Researcher: The target is a glycosyltransferase: MAKLGIVLATYNEAGNLPVLVETLEELLASADFRVFVVDDNSPDGTSEVAKGLASRYGNISLITRPGKLGLGSALRDGMSAALADGCAYVLTMDADLSHAPQDVPRLLGL

The starting antibody Fv, numbered sequentially along each chain, is: VH: EVQLQQSGAELVRPGALVKLSCKASGFKHTRGQMHWVKQRPEQGLELIGWILPYNDNIIYDPKFQDKASITADTSSNTAYLQLSSLTSEDTAVYYCARPNLLMTLYWGQGTTLTVSS VL: DIKMTQSPSSMSASLGESVTITCKASRDITNFLSWYQQKPWKSPKTLIYYTSRLADGVPSRFSGSGSGQDYSLTISSLESDDTATYYCLQELEDPYTFGSGTKLELK

Backbone model:
Amino acid sequence: MAKLGIVLATYNEAGNLPVLVETLEELLASADFRVFVVDDNSPDGTSEVAKGLASRYGNISLITRPGKLGLGSALRDGMSAALADGCAYVLTMDADLSHAPQDVPRLLGL
Amino acid sequence: EVQLQQSGAELVRPGALVKLSCKASGFKHTRGQMHWVKQRPEQGLELIGWILPYNDNIIYDPKFQDKASITADTSSNTAYLQLSSLTSEDTAVYYCARPNLLMTLYWGQGTTLTVSS
Amino acid sequence: DIKMTQSPSSMSASLGESVTITCKASRDITNFLSWYQQKPWKSPKTLIYYTSRLADGVPSRFSGSGSGQDYSLTISSLESDDTATYYCLQELEDPYTFGSGTKLELK
């Protein structure tokens, strides 16, 4: 299967991010994918959480930005990183679970 | 049912080498770390290290760097702990542990290693 | 390495009481702290992960709290089945490190 990039734009998502990442790892167990966390220097320690997740799962990258620079620019930075990493498909989603991660396998024909 | 099944008890002589195994089943993915933990009789838990089979990244606690070798075989979902130059200090129960959620570890049953002179 | 200072090393308490066990990290571990229960001759069992989240099947009388360097496990309404040794673990920075354990006995 072609490599998938998942871009997560985060601000103050330290609590939600671990659950979302583990859910993606389970749902996409058979897929070749990488998660790109784009964090806008969250005061709640989201970047530190993302670093811990990257240590635990070999397919997570963290992009830390100096502050809240808008959702569109966060998604653009994440998509640029995914394309540079060789991802053939890029999916964006919010880290606050407002998107249904259960839908990702269906969208990819899994 | 997720399960970590560890190899059986070992009785070995000082100076020997032993290889312990831990087979994972029922997990939905293989992108998680496999941990090895030592517990000497009546003592606390000590991390030996972990392997991330997805990319073969391995981390050791420095005090085990020259004692332990951690490997994995992804085709069999099995991790291994090799211990060398065994002494009485190596007599312990050895556990493997693997996350199913972040920091939620599933533990194997433990393997008792006895090093006797 | 991050050092975990766990206290007390042992304690006794009566059925129905509440107890609190603490772990202090040598550096901010940003809530990457879990708690484990180990009964004699058994494998450890996860109680709490990410500071305050209960593992599946763990009763709500177990609770975790803390932030930064200071974390605690509280066990309310103690039952005889709670006789065990309890460990914290930090999983922010390699090598991950356990606390020294707290042995809890019911009177």
């Amino acid at each position: 299967m072609a490599k998938l990039g998942i871009v997560l734009a985060t601000y103050n998502e330290a609590g939600n991010l671990p659950v979302l990442v583990e859910t993606l790892e389970e749902l996409l167990a058979s897929a070749d994918f990488r998660v790109f966390v784009v964090d806008d220097n969250s005061p709640d320690g989201t970047s530190e959480v993302a670093k811990g997740l990257a240590s635990r799962y070999g397919n997570i990258s963290l992009i830390t930005r100096p502050g809240k620079l808008g959702l569109g620019s966060a998604l653009r930075d994440g998509m640029s990183a995914a394309l540079a990493d060789g991802c053939a498909y890029v999916l964006t989603m919010d880290a606050d679970l407002s998107h249904a991660p259960q839908d990702v396998p269906r969208l990819l024909g899994l | 049912e997720v399960q970590l099944q560890q190899s059986g008890a070992e009785l070995v002589r000082p100076g020997a080498l032993v290889k312990l195994s831990c087979k994972a089943s029922g997990f939905k993915h293989t992108r998680g770390q496999m941990h090895w933990v030592k517990q000497r009789p009546e003592q606390g838990l000590e991390l030996i290290g972990w392997i991330l089979p997805y990319n073969d990244n391995i981390i050791y606690d420095p005090k085990f760097q020259d004692k332990a070798s951690i490997t994995a075989d992804t085709s069999s979902n099995t991790a291994y702990l090799q211990l060398s130059s065994l002494t009485s200090e190596d007599t312990a129960v050895y556990y493997c542990a693997r996350p199913n959620l972040l920091m939620t570890l599933y533990w194997g049953q433990g393997t008792t290693l006895t090093v006797s002179s | 390495d991050i050092k975990m200072t766990q206290s007390p090393s042992s304690m006794s308490a009566s059925l129905g009481e509440s107890v609190t066990i603490t772990c202090k990290a040598s550096r901010d571990i940003t809530n990457f702290l879990s708690w484990y229960q180990q009964k004699p001759w058994k494998s450890p069992k996860t109680l709490i992960y990410y500071t305050s989240r209960l593992a599946d099947g763990v009763p709500s009388r177990f609770s975790g709290s803390g932030s930064g360097q200071d974390y605690s496990l509280t066990i309310s309404s103690l039952e005889s089945d709670d006789t065990a040794t309890y460990y914290c673990l930090q999983e922010l920075e390699d090598p991950y490190t356990f606390g020294s354990g707290t042995k809890l006995e019911l009177k």

Modeller: All structures and binding outcomes here are computed predictions, not measurements.

Researcher: True or false: VH Leu52→Ser + VL Tyr96→Phe weakens predicted binding.

Modeller: True, greatly. VH Leu52 rests against target Gly58, and VL Tyr96 hydrogen-bonds to target Ser55. The variant has no reliable pose. Either the lost leucine bulk or the missing tyrosine hydroxyl could be responsible, and the starting design remains the current lead.

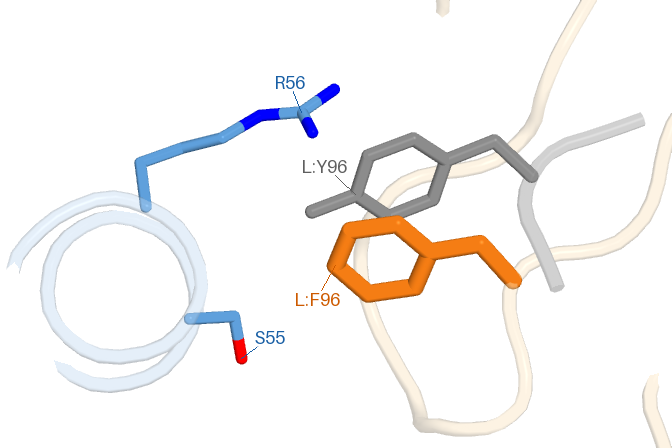
VL Tyr96→Phe near target Ser55 and Arg56, with the old side chain gray, the new one orange and target residues blue. In every panel, a dashed line is a polar contact in that particular model; the description keeps to bonds found in a majority of the models.

Researcher: Predict the effect of VH Arg31→Ser + VH Leu101→Lys + VL Tyr50→Ala on complex formation.

Modeller: It is predicted to be strongly disfavoured. VH Arg31 forms a salt bridge with target Glu25 and hydrogen-bonds to target backbone, VH Leu101 contacts target Glu22, and VL Tyr50 bonds to the backbone of target Ala14. All are put at risk, but the variant cannot be placed confidently.

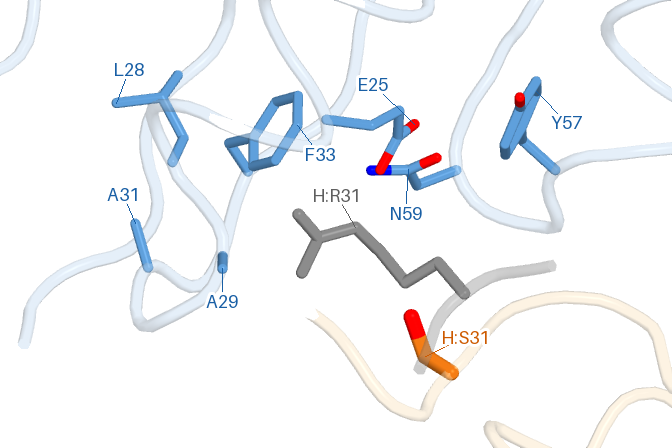
VH Arg31→Ser near target Glu25 and Leu28, with the variant overlaid on the earlier pose.

Researcher: Is VH Pro99→Thr + VL Arg53→Ser an upgrade or a downgrade?

Modeller: A predicted upgrade, and it becomes the current lead. VH Thr99 packs against target Arg56, where proline made no steady contact. VL Ser53 gives up only glancing contacts with target Gly15 and Val19. The new packing may outweigh losses elsewhere, including the VL Tyr50 hydrogen bond, though neither mutation is tested alone.

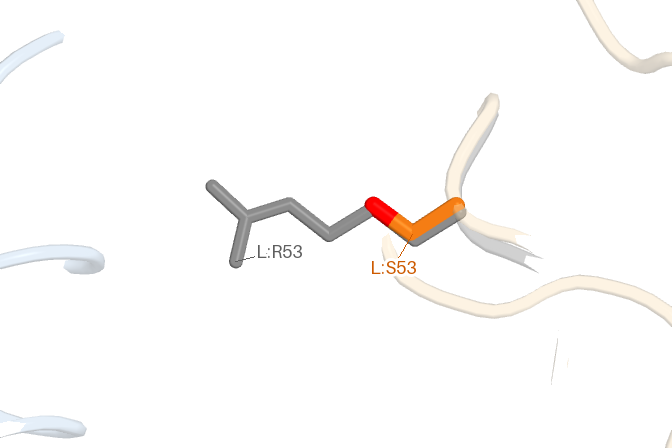
VL Arg53→Ser, with the old binder overlaid on the new pose and no target residue close enough to draw.

Researcher: Does VH Thr104→Trp + VL Phe32→Tyr reduce affinity?

Modeller: Yes, predicted affinity falls sharply, and no dependable pose emerges. VL Phe32 lies against target Val49, Gly52 and Leu53, a nonpolar patch that may resist a hydroxyl. VH Thr104 only grazes target Arg56, and tryptophan may not fit there.

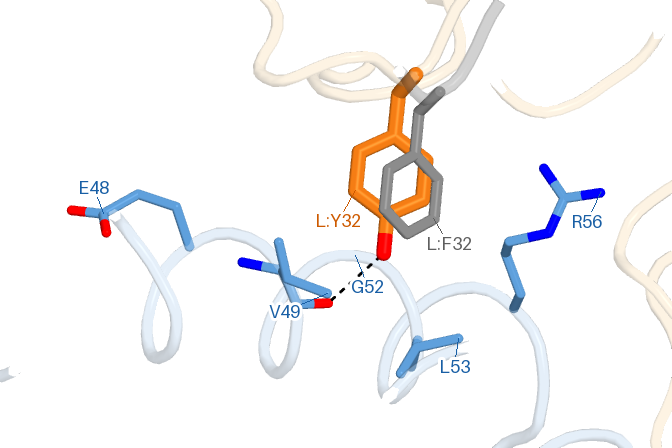
VL Phe32→Tyr near target Val49, Gly52 and Leu53.

Researcher: True or false: VH Arg31→Ser + VH Leu102→Gly + VL Leu92→Gln weakens binding.

Modeller: True, predicted binding is far weaker, with no trustworthy pose. Serine cannot reproduce the VH Arg31 salt bridge. VH Leu102 contacts target Glu22 while its backbone bonds to target Arg56 and Tyr57, an arrangement that flexible glycine might loosen. VL Leu92 has little contact to lose.

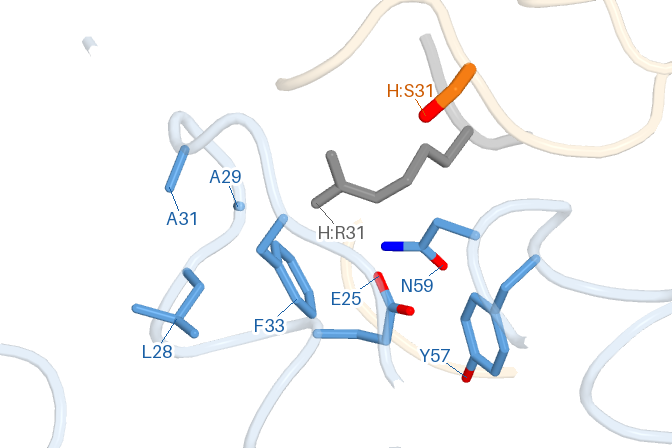
VH Arg31→Ser near target Glu25, Leu28 and Ala29, with the variant overlaid on the earlier pose.

Researcher: What does VH Gln33→Asn + VL Glu91→Gln do to complex formation?

Modeller: It is predicted to be disfavoured. VH Asn33 keeps the hydrogen bond to the backbone of target Ser55 and adds a backbone bond with target Arg56. However, neutral VL Gln91 loses the salt bridge to that arginine, and VH Leu102 loses its bond to target Tyr57. These losses may outweigh the gains.

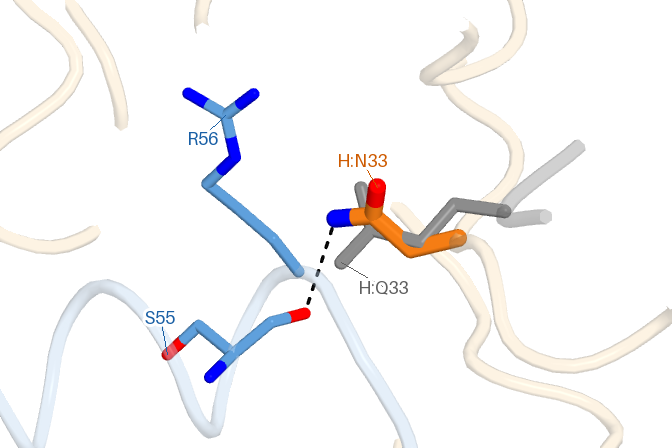
VH Gln33→Asn near target Ser55 and Arg56.

Researcher: Is VL Thr30→Tyr + VL Glu93→Asn an upgrade or a downgrade?

Modeller: A large predicted upgrade, and both mutations join the current lead. The VL Tyr30 ring covers target Gly45 as well as Val49, which threonine already reached. VL Asn93 brushes target Glu48, so removing the nearby negative charge may ease repulsion. VH Trp50 and VH Met103 also gain contacts, and the credit cannot be divided.

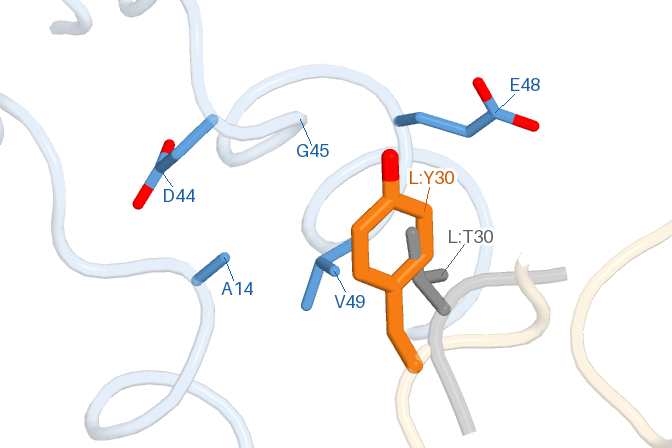
VL Thr30→Tyr near target Gly45, Glu48 and Val49.

Researcher: Does VH Asp56→Gly + VH Leu101→Gly reduce affinity?

Modeller: No, predicted affinity is about steady, and the current lead stays. VH position 56 makes no steady contact either way. VH Gly101 loses leucine's packing against target Glu25, Glu26 and Ala29, but its backbone still bonds to target Tyr57 and now also to Arg56, which may compensate.

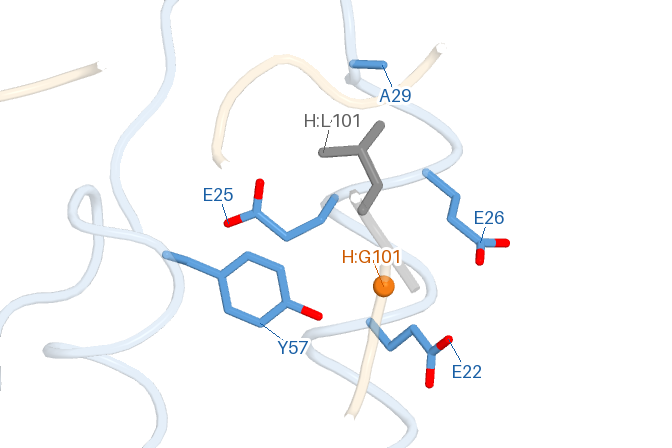
VH Leu101→Gly near target Glu25, Glu26, Ala29 and Tyr57.

Researcher: True or false: VH Asn100→Leu + VL Tyr30→Asp makes a weaker binder.

Modeller: True, it is predicted to be much weaker. VL Asp30 gives up the ring's packing and sits against target Glu48, where like charges probably repel. VH position 100 touches the target only lightly with either side chain. The whole pose shifts, so the damage may extend beyond these sites.

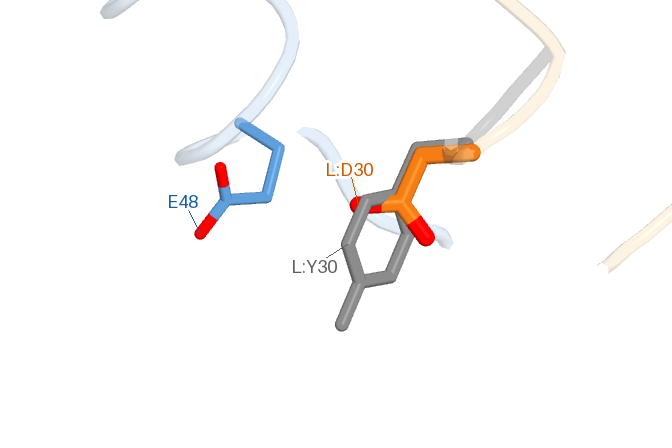
VL Tyr30→Asp near target Glu48, with the old binder overlaid on the new pose.

Researcher: Predict how VH Leu52→Ile + VL Asp94→Gly affects complex formation.

Modeller: It is expected to be disfavoured. VH Ile52 settles against target Gly58, which leucine only skims in the current lead. But VL Gly94 loses aspartate's hydrogen bond to target Ser55, and VH Leu101 and VH Met103 each lose a backbone bond, plausibly costing more than the packing repays.

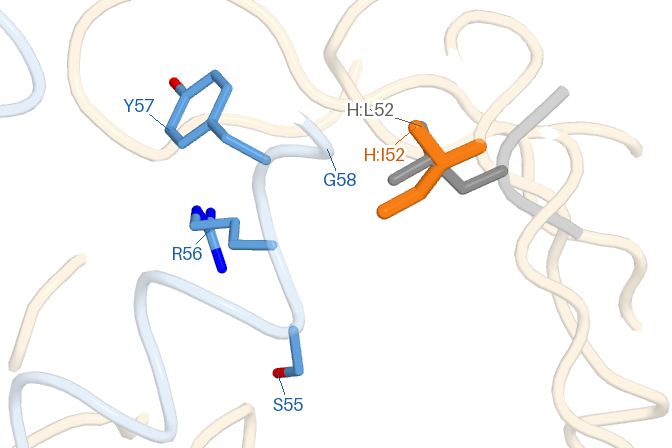
VH Leu52→Ile near target Ser55, Arg56, Tyr57 and Gly58.

Researcher: Is VH His29→Ser + VH Leu105→Ala + VL Ser53→Arg an upgrade or a downgrade?

Modeller: A predicted upgrade, and all three are carried forward. The restored VL Arg53 forms a salt bridge with target Glu22 that it lacked at the start, suggesting that its value depends on the surrounding interface. VH Ser29 packs against target Ala29, which histidine only grazed. VH position 105 has no steady contact before or after, so contacts do not explain its part.

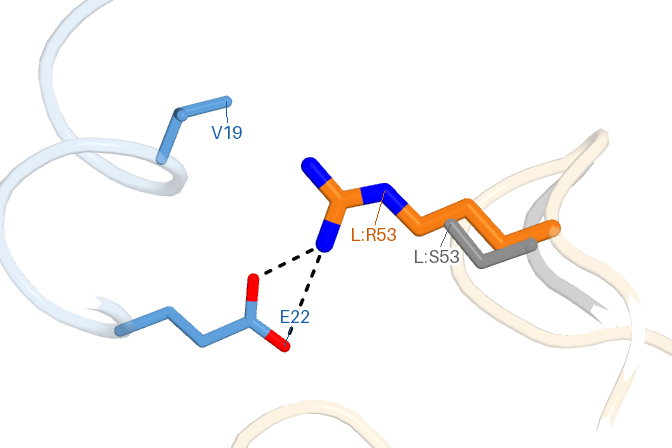
VL Ser53→Arg near target Val19 and Glu22.

Researcher: Does VH Thr99→Val + VH Thr104→Ile reduce affinity?

Modeller: Yes, modelled affinity decreases. VH Val99 still packs against target Arg56, but VH Ile104 loses a faint contact with it, and VH Gln33 and VH Leu101 lose contacts there too. Removing two hydroxyls may unsettle the loop around this charged residue.

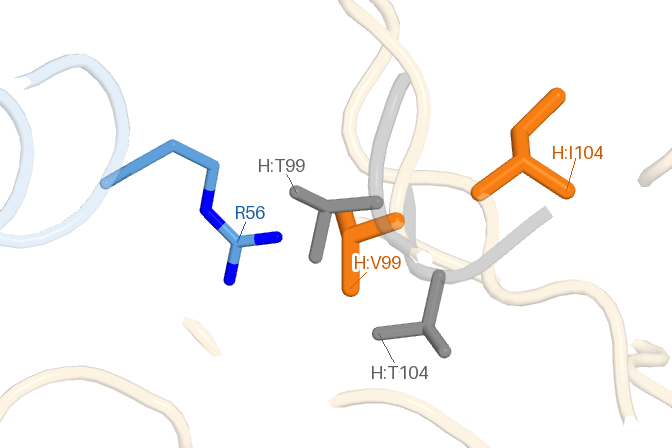
VH Thr99→Val + VH Thr104→Ile near target Arg56.

Researcher: True or false: VH Arg31→Lys + VL Asn93→Gly weakens binding.

Modeller: False; predicted binding barely shifts, and the current lead stays. VH Lys31 loses arginine's bonds to the backbone of target Leu28, Ala29 and Ala31 but keeps the salt bridge with target Glu25, suggesting that the charge matters most. VL Gly93 loses only a slight contact with target Glu48.

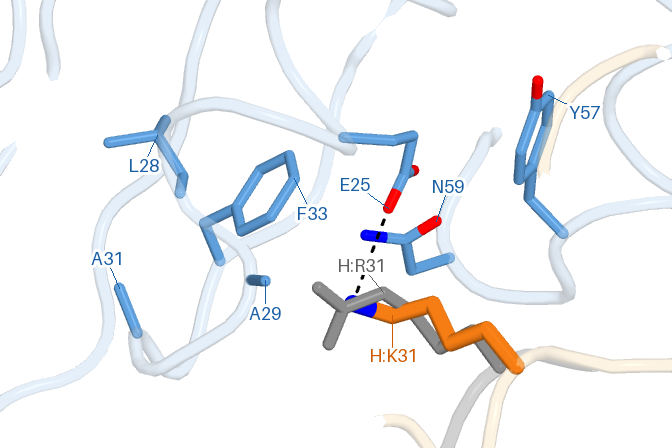
VH Arg31→Lys near target Glu25, Leu28, Ala29 and Ala31.

Researcher: What does VH Arg31→Asn + VH Met103→Phe + VL Leu92→Thr do to complex formation?

Modeller: It is predicted to be strongly disfavoured. VH Asn31 hydrogen-bonds to target Glu25, Gly58 and Asn59 but cannot form a salt bridge. VH Phe103 loses methionine's backbone bond to target Arg56, while VL Thr92 trims already marginal contacts. The missing charge fits earlier rounds, though the other mutations may contribute.

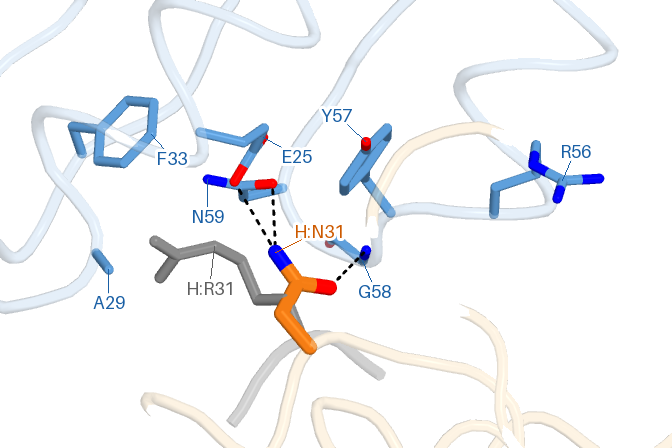
VH Arg31→Asn near target Glu25, Gly58 and Asn59.

Researcher: Is VL Tyr30→Arg + VL Glu91→Gln an upgrade or a downgrade?

Modeller: Neither; it is a predicted sideways move and is not kept. VL Gln91 again loses the salt bridge to target Arg56. VL Arg30 gains one with target Glu48, bonds to the backbone of target Asp44 and still covers target Val49, so gain and loss may cancel.

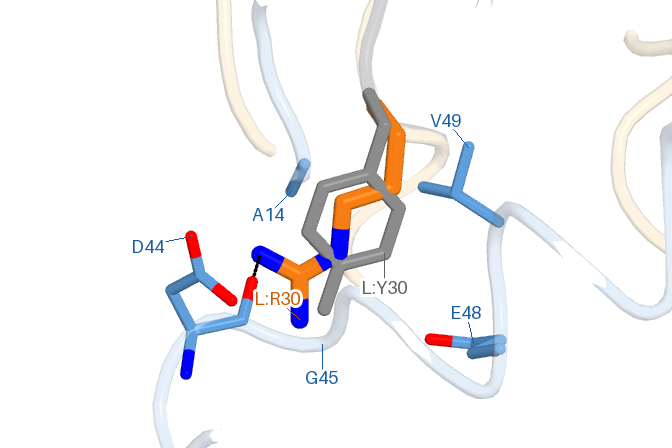
VL Tyr30→Arg near target Asp44, Glu48 and Val49.

Researcher: Does VH Arg31→Glu + VL Arg53→Leu + VL Asp94→Tyr reduce affinity?

Modeller: Yes, predicted affinity drops steeply, with no reliable pose. The mutations remove the partners of target Glu25 and Glu22 and replace the aspartate that bonds to target Ser55. VH Glu31 probably also repels target Glu25.

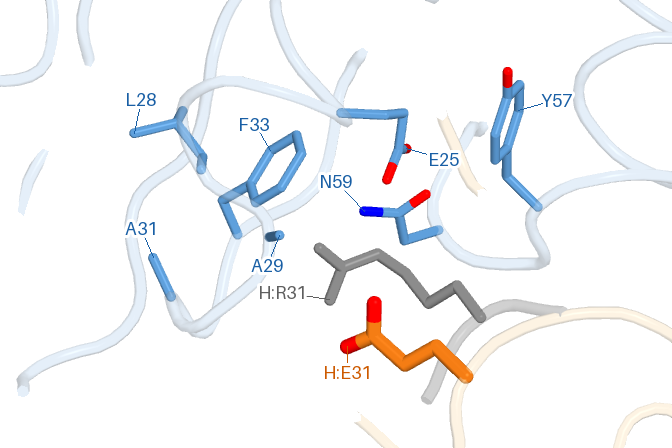
VH Arg31→Glu near target Glu25, Phe33 and Asn59, with the variant overlaid on the earlier pose.

Researcher: Which design comes out best?

Modeller: The lead from round eleven, predicted to bind far better than the start. It carries VH His29→Ser + VH Pro99→Thr + VH Leu105→Ala + VL Thr30→Tyr + VL Glu93→Asn, and its interface is modelled with confidence: VH: EVQLQQSGAELVRPGALVKLSCKASGFKSTRGQMHWVKQRPEQGLELIGWILPYNDNIIYDPKFQDKASITADTSSNTAYLQLSSLTSEDTAVYYCARTNLLMTAYWGQGTTLTVSS VL: DIKMTQSPSSMSASLGESVTITCKASRDIYNFLSWYQQKPWKSPKTLIYYTSRLADGVPSRFSGSGSGQDYSLTISSLESDDTATYYCLQELNDPYTFGSGTKLELK

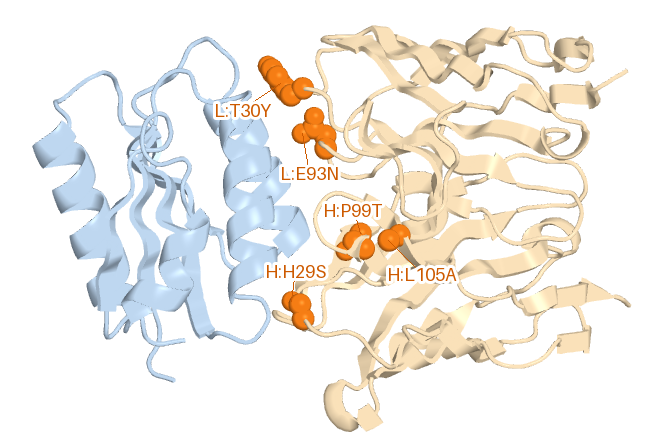
The final complex, with the target pale blue, the binder pale orange and side chains that differ from the start as orange spheres.

Researcher: What does this target want from a binder?

Modeller: The mutations come in groups, so individual roles are inferred. The predictions favour positive charges facing the target's acidic helix: arginine or lysine at VH 31 for target Glu25 and, in the final setting, arginine at VL 53 for target Glu22.

They also favour polar partners around target Arg56 and Ser55. VL Glu91, VH Thr99 and the backbone of VH 101 to 103 hold the arginine, while VH Gln33 and VL Asp94 hydrogen-bond to the serine. The nonpolar patch around target Val49 suits phenylalanine at VL 32 and tyrosine at VL 30, where arginine is a plausible alternative that reaches target Glu48.

The predictions argue against an acid at VL 30, a small neutral or acidic residue at VH 31, bulky hydrophobic residues at VH 104, and giving up polar contacts to target Ser55 or Arg56 without compensation.